# Editing a minibinder against a Nitrobacter DUF3658 protein

The target is a DUF3658 domain-containing protein from Nitrobacter.

Target sequence: MITEANLQLEPHDDLNRIILSFVRSDWRKVAFVVGSVLHWYEDRQIKMDDQEIMKKILALIDTKKIESQGDILDWKRSEVRVVQSDS

Starting minibinder: QTLLLTLEEAMELIGEKVEEVIEELKELEEDDEFVEFYEVDKYEGKGGENVYAFMFEDKNDNVAMLFLYENEETGEVERVKVIYLSQ

Modelled complex:
Amino acid sequence: MITEANLQLEPHDDLNRIILSFVRSDWRKVAFVVGSVLHWYEDRQIKMDDQEIMKKILALIDTKKIESQGDILDWKRSEVRVVQSDS
Amino acid sequence: QTLLLTLEEAMELIGEKVEEVIEELKELEEDDEFVEFYEVDKYEGKGGENVYAFMFEDKNDNVAMLFLYENEETGEVERVKVIYLSQ
């Protein structure tokens, strides 16, 4: 039987936090972020799909939590960083 | 010649000081156009150990990530992982 506490800890909620833990103020390759997140989940023996990670990265860009440059679908030729507040 | 780090080659790093490995890898980038380091990042692993993550790309656009797990008492590499990404 699933309790209400178990329903509060969904993998997708953690995924956003884990992705953001690998995104910094300097530009960082999407490939590095995806690979680091895959490793984080593999080390914890939690199944994770790189396409699911990428879907969340795209959502973070769309909601302006992070910003991107380059061809985002080409992970080794695109970058992400934390949205800069100074301008 | 293309330098592609294998798990067998990465295991040779076990027992070396993490600080020295970082310097050696950076020197390879300067002296060898076949190995391009993009990032070094430190984060906390599953058991609380320090993990150093490296991303490099060969001339064939193969991307590899090397993960070094630091023994906090000695500063030495105690285990390694290699993850290959293809795009």
């Amino acid at each position: 039987m699933i309790t209400e506490a178990n329903l509060q800890l969904e993998p997708h909620d953690d995924l956003n936090r884990i992705i953001l833990s690998f995104v910094r103020s300097d530009w960082r390759k999407v490939a590095f972020v995806v690979g680091s997140v895959l490793h984080w989940y593999e080390d914890r023996q939690i199944k994770m799909d790189d396409q699911e990670i990428m879907k969340k990265i795209l959502a973070l860009i769309d909601t302006k939590k992070i910003e991107s440059q380059g061809d985002i679908l080409d992970w080794k030729r695109s970058e992400v960083r934390v949205v800069q507040s100074d301008s | 010649q293309t330098l592609l780090l294998t798990l067998e080659e990465a295991m040779e790093l076990i027992g070396e000081k993490v600080e020295e490995v970082i310097e050696e890898l950076k020197e390879l980038e300067e002296d060898d156009e076949f190995v391009e380091f993009y990032e070094v990042d430190k984060y906390e692993g599953k058991g609380g150990e320090n993990v150093y993550a490296f991303m490099f790309e060969d001339k064939n656009d193969n991307v590899a990530m090397l993960f070094l797990y630091e023994n906090e008492e000695t500063g030495e590499v105690e285990r390694v992982k290699v993850i290959y990404l293809s795009q």

None of these binders was made or assayed, so every structure and binding effect described here is a computed prediction.

## The flanking loops and the Phe32 patch

Trial 1 applies Lys46His, Asp61Arg and Leu85Met to the starting design, our first template, and predicted binding is weaker. His46 touches target His39, giving up the lysine's contacts with target Asp43 and Arg44. Arg61 loses the aspartate's contact with target Lys76, plausibly through charge repulsion. Met85 moves from target Ala31 to Val34, Gly35 and Trp75, while binder Lys81 loses its salt bridge to target Asp43.

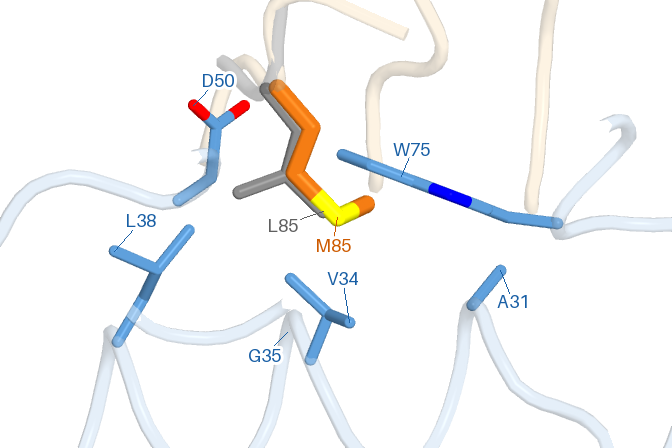
Leu85Met near target Ala31, Val34, Gly35 and Trp75, with the old side chain gray, the new one orange and target residues blue. In every panel, a dashed line is a polar contact in that particular model; the description keeps to bonds found in a majority of the models.

In trial 2, Glu39Asp with Met55Gln scores below the template. The shorter Asp39 keeps the salt bridge to target Arg28 but loses the hydrogen bond to the backbone of target Lys29. Met55 lies across target Lys29, Ala31 and Phe32, whereas glutamine holds only Phe32. Its new hydrogen bond to that residue's backbone may be poor compensation for the lost nonpolar coverage.

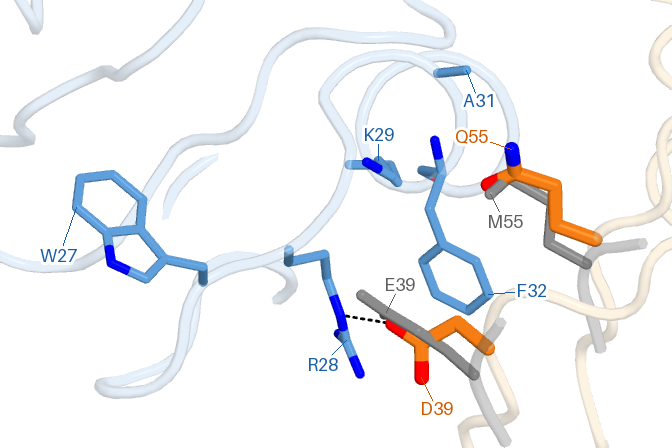
Met55Gln and Glu39Asp beside target Arg28, Lys29, Ala31 and Phe32.

Trial 3 pairs Asp61Glu with Phe67Asn, for a predicted loss. Glu61 adds salt bridges to target Lys76 and Arg77, and Asn67 still touches target His39. However, binder Tyr43 and Tyr69 both lose their hydrogen bonds to that histidine. Removing the phenyl ring may unsettle the cluster around it, outweighing the new charge pairs.

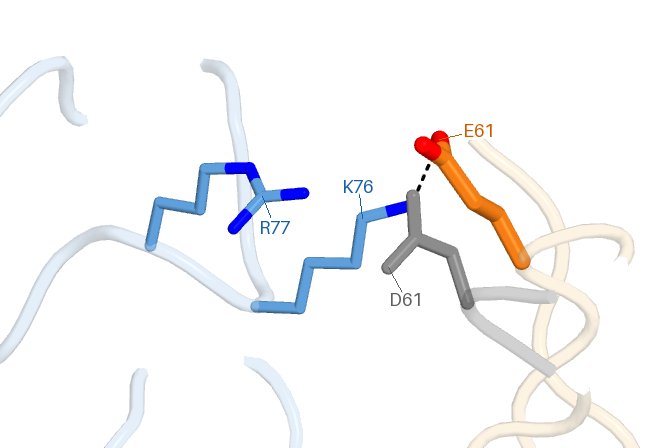
Asp61Glu with target Lys76 and Arg77.

Gly45Ser, Gly47Asp and Gln87Asn leave predicted binding about the same in trial 4. Ser45, like glycine, only grazes target Asp43 and Arg44, and position 47 makes no lasting contact either way. Asn87 rests against target Trp75 as glutamine does. The template stays as it is.

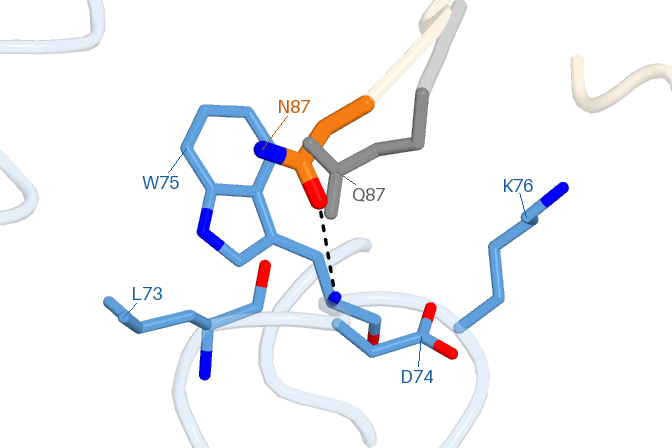
Gln87Asn beside target Leu73, Asp74, Trp75 and Lys76.

## Around target Phe22, His39 and Trp75

Trial 5 introduces Phe34Pro, Tyr43Leu and Met55Glu, and predicted binding weakens. Binder position 34 lies outside the interface. Leu43 keeps target Phe22 but loses His39, and has no polar group to hydrogen-bond with. Glu55 loses target Phe32 and puts a charge on a largely nonpolar patch. Binder Ser86 gains hydrogen bonds to target Asp50, while binder Arg79 loses its salt bridge to target Asp43.

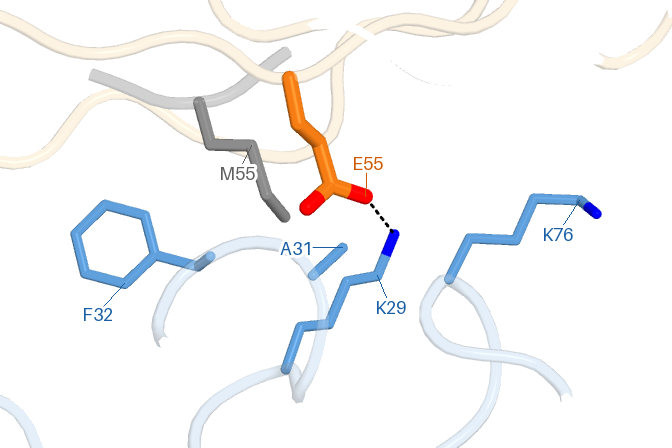
Model of Met55Glu near target Lys29, Ala31, Phe32 and Lys76.

Trial 6 combines Tyr43Gln, Lys81Arg and Gln87Asn for a predicted gain, and all three enter the template. Gln43 stays against target Phe22 and trades the tyrosine's hydrogen bond to target His39 for one to Ser36. Arg81 lies against target His39 and pairs with Glu42 instead of Asp43. Asn87 now hydrogen-bonds to the backbone of target Leu73 and Trp75, although the same edit brought no gain in trial 4.

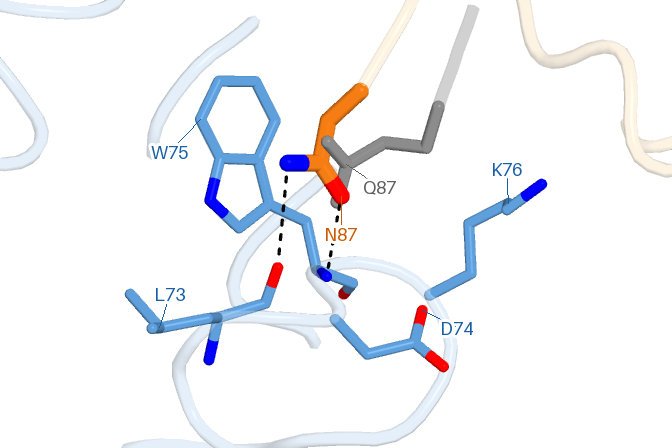
Gln87Asn against the target loop from Leu73 to Lys76.

Trial 7 adds Thr2Glu and reverses two of those edits with Arg81Lys and Asn87Gln, scoring level with the template. Binder position 2 makes no steady contact. Lys81 pairs with target Asp43 again, and Gln87 keeps the hydrogen bond to target Leu73 but not that to Trp75. Since the reversals cost nothing evident, Tyr43Gln is the likeliest source of the preceding gain. The template keeps Arg81 and Asn87.

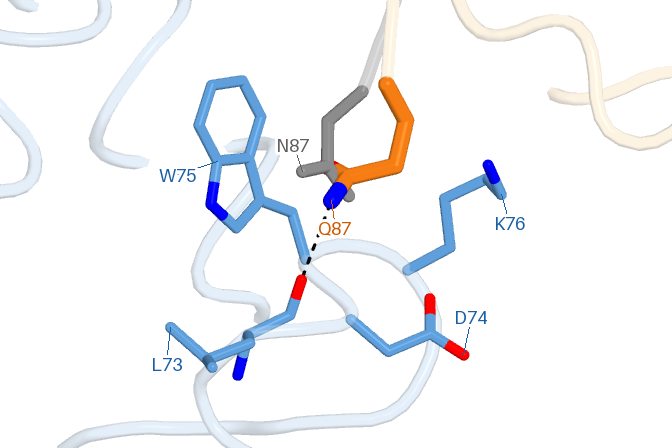
Asn87Gln near target Leu73, Asp74, Trp75 and Lys76.

## The binder's sheet over the target helix

Ala53Pro and Leu85Ala give weaker predicted binding in trial 8. Pro53 makes fuller contact with target Phe32, but proline lacks the backbone NH that strands use for pairing. Ala85 is too short to keep leucine's contacts with target Ala31 and Gly35. Binder Glu39 also slips off target Phe32, and backbone hydrogen bonds with target Trp75 and Lys76 disappear.

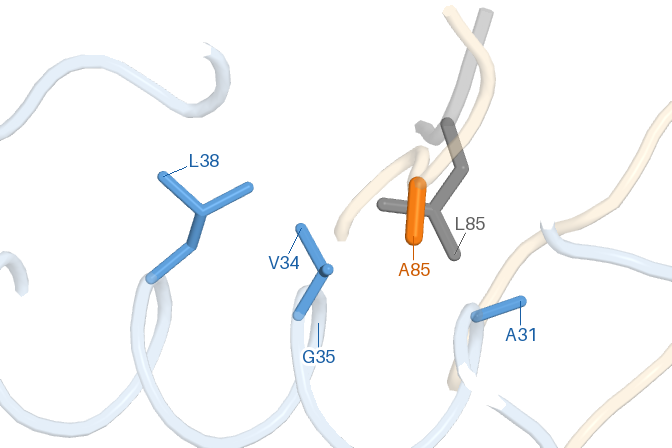
Leu85Ala facing target Ala31, Val34, Gly35 and Leu38.

Trial 9 makes Lys46Pro, Ala53Tyr and Phe67Met, and the predicted loss is large. No reliable bound arrangement emerges, so new contacts cannot be read. In the template, Lys46 hydrogen-bonds through its backbone to target Asp43, Ala53 just reaches target Phe32, and Phe67 covers target Ser36 and His39. A constrained backbone, a crowding tyrosine or the missing phenyl ring could each contribute.

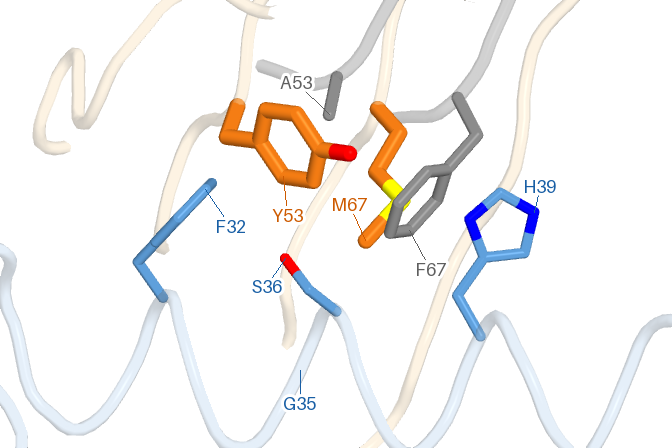
Phe67Met and Ala53Tyr, drawn with target Phe32, Gly35, Ser36 and His39.

With Glu44Thr and Phe54Ile, trial 10 scores above the template, and both edits are carried forward. Neither new residue steadily touches the target, and binder Tyr69 and Arg81 lose packing against target Asp43 and His39, respectively. The contacts therefore do not explain the gain. Threonine and isoleucine both branch at the beta carbon and favor strands, so they may stabilize the binder's sheet.

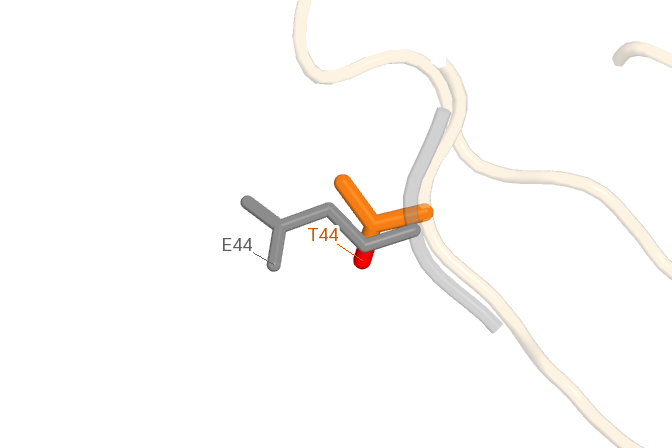
Glu44Thr, with no target residue near enough to draw.

In trial 11, Met55Trp and Leu85Phe produce a predicted loss. Trp55 touches target Lys29, Ala31 and Phe32, just as methionine does, and Phe85 adds target Gly35 to leucine's contact with Ala31. Yet binder Ile83 comes away from target Leu38. The bulky rings may prop the sheet away from the helix.

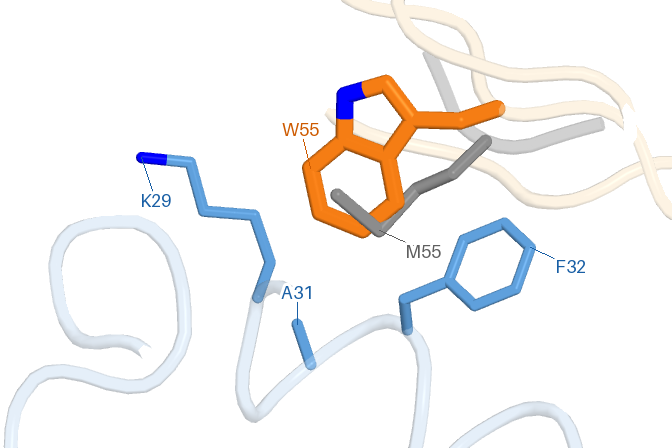
Met55Trp over target Lys29, Ala31 and Phe32.

## Charged residues around the helix

Predicted binding is weaker in trial 12, which makes Asp41Glu, Phe67Ile and Arg81Ile. Glu41 reaches target Arg24 as well as Arg28, and Ile67 remains against target His39. Ile81, however, cannot form arginine's salt bridge to target Glu42 and hardly reaches the surface. Losing that charge pair or the ring at 67 may outweigh the added bridge.

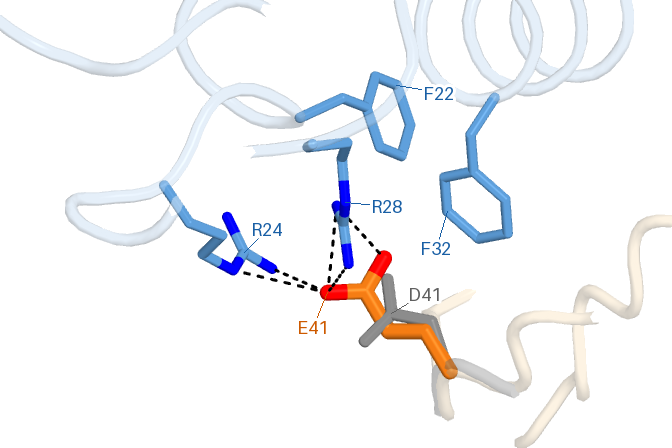
Asp41Glu among target Phe22, Arg24, Arg28 and Phe32.

Trial 13, with Glu39Lys, Ala53Thr and Asp61Phe, scores below the template. Lys39 finds target Asp26, but places a positive charge beside target Arg28, the glutamate's salt-bridge partner. Thr53 fits more closely against target Phe32. Phe61 keeps a backbone hydrogen bond to target Lys76 but gives up the salt bridges to Lys76 and Arg77. Removing acids from two basic patches is a plausible cause.

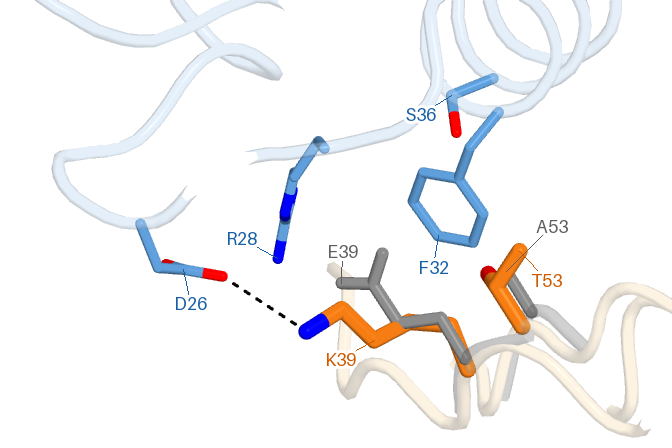
Glu39Lys and Ala53Thr near target Asp26, Arg28, Phe32 and Ser36.

## The Trp75 loop and the Asp43 edge

Trial 14 brings Gln1Ser, Asp31Glu and Leu85Ile, and predicted binding is stronger, so all three join the template. Binder positions 1 and 31 have no steady target contact. Ile85 packs against target Trp75 in place of leucine's contact with Ala31. Binder Asn87 gains a backbone-to-backbone hydrogen bond with that tryptophan, and binder Glu57 meets target Lys76. Met85 also reached Trp75 in a losing design, so isoleucine's shape or strand preference may matter more than the contact itself, though this edit is not isolated.

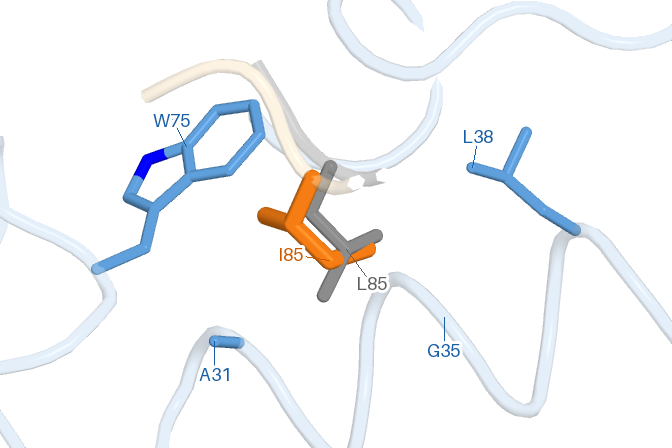
Leu85Ile with target Ala31, Gly35, Leu38 and Trp75.

Leu5Ile, Glu36Asn and Gly45Ser make no clear difference to predicted binding in trial 15, and are not kept. Binder positions 5 and 36 stay clear of the target, and Ser45 only brushes target Asp43. Binder Lys46 stops packing against that aspartate, with no apparent cost.

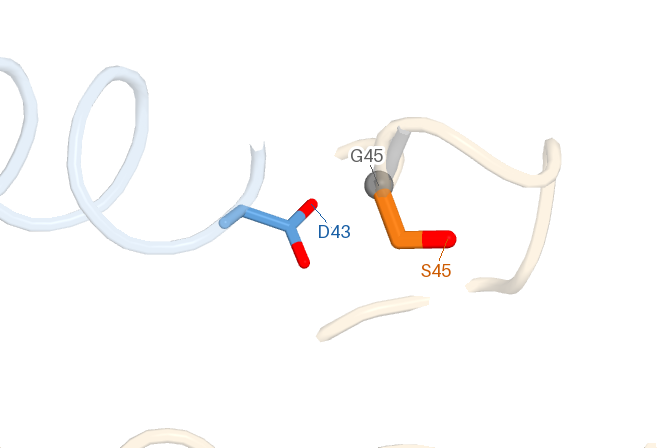
Gly45Ser beside target Asp43.

Trial 16 makes Gly45Leu, Glu57Asp and Tyr69Ile, giving a predicted loss. Leu45 presses a nonpolar side chain against target Asp43, while Asp57 turns a packing contact with target Lys76 into a salt bridge. Ile69 loses the tyrosine's packing on target His39 and its hydrogen bonds to His39 and Asp43, which may be the main cost. Binder Asp41, Asp61 and Arg81 gain polar contacts, but Asn87 loses its backbone pairing with target Trp75.

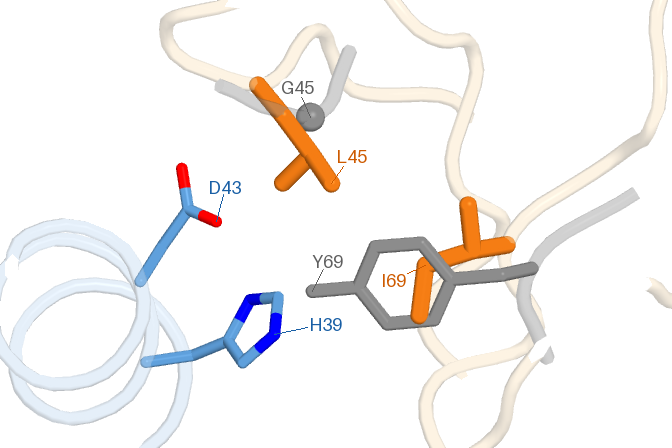
Gly45Leu and Tyr69Ile near target His39 and Asp43.

In trial 17, Gly45Ser with Phe56Leu scores about even with the template, which is retained. Ser45 again skims target Asp43 and Arg44, and neither residue at binder position 56 steadily contacts the target. Binder Asp61 gains a salt bridge to target Arg77, while binder Lys46, Glu57 and Tyr69 lose some packing.

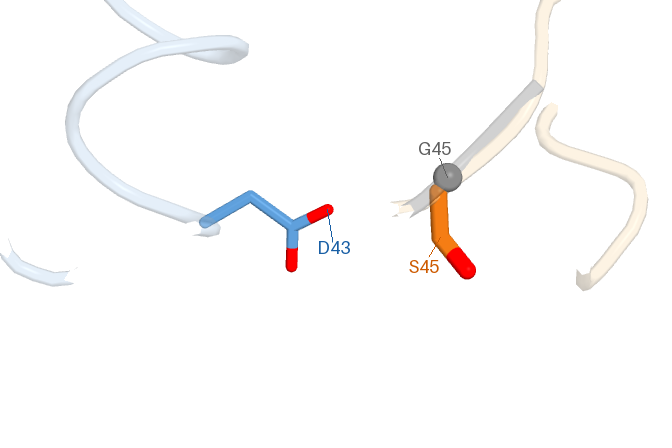
Gly45Ser next to target Asp43.

## The complete interface

The best design comes from trial 14 and carries Gln1Ser, Asp31Glu, Tyr43Gln, Glu44Thr, Phe54Ile, Lys81Arg, Leu85Ile and Gln87Asn. It scores far above the starting design, and its interface is predicted with confidence.

Final sequence: STLLLTLEEAMELIGEKVEEVIEELKELEEEDEFVEFYEVDKQTGKGGENVYAIMFEDKNDNVAMLFLYENEETGEVERVRVIYISN

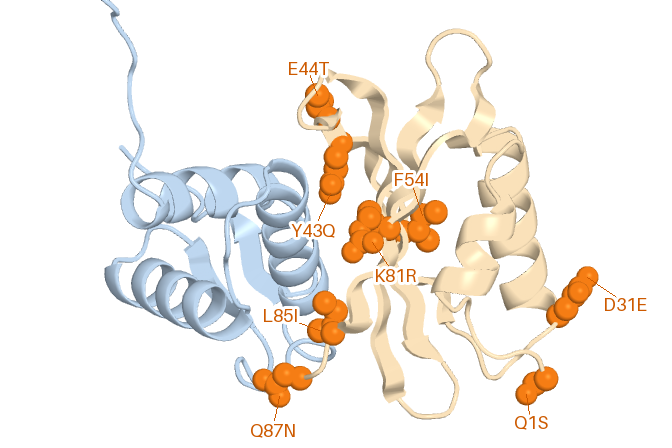
The final complex, with the target pale blue, the binder pale orange and side chains that differ from the start shown as orange spheres.

Because edits came in groups, single-position preferences are inferences. The predictions favor a sheet that covers the target helix with well-fitted nonpolar side chains: Met55 and Met65 on target Phe32, Ile83 on target Leu38 and His39, and Ile85 on target Trp75. Target His39 appears to suit the aromatic rings of binder Phe67 and Tyr69, the latter also supplying hydrogen bonds. Binder Gln43 combines packing on target Phe22 with a hydrogen bond to Ser36.

Around this core, the predictions favor acids at binder positions 39 and 41 facing target Arg24 and Arg28, and at 57 and 61 near target Lys76. They also favor keeping Lys46 beside target Asp43, arginine or lysine at 81, and asparagine or glutamine at 87 against the target's Trp75 loop. Strand-forming residues at 44 and 54 may help without touching the target.

The changes to avoid are those recurring in lower-scoring designs: polar or bulky replacements for Met55, removal of the ring at 67, loss of the negative charge at 61, and anything larger than alanine at 53. An added salt bridge or packing contact does not by itself ensure stronger predicted binding.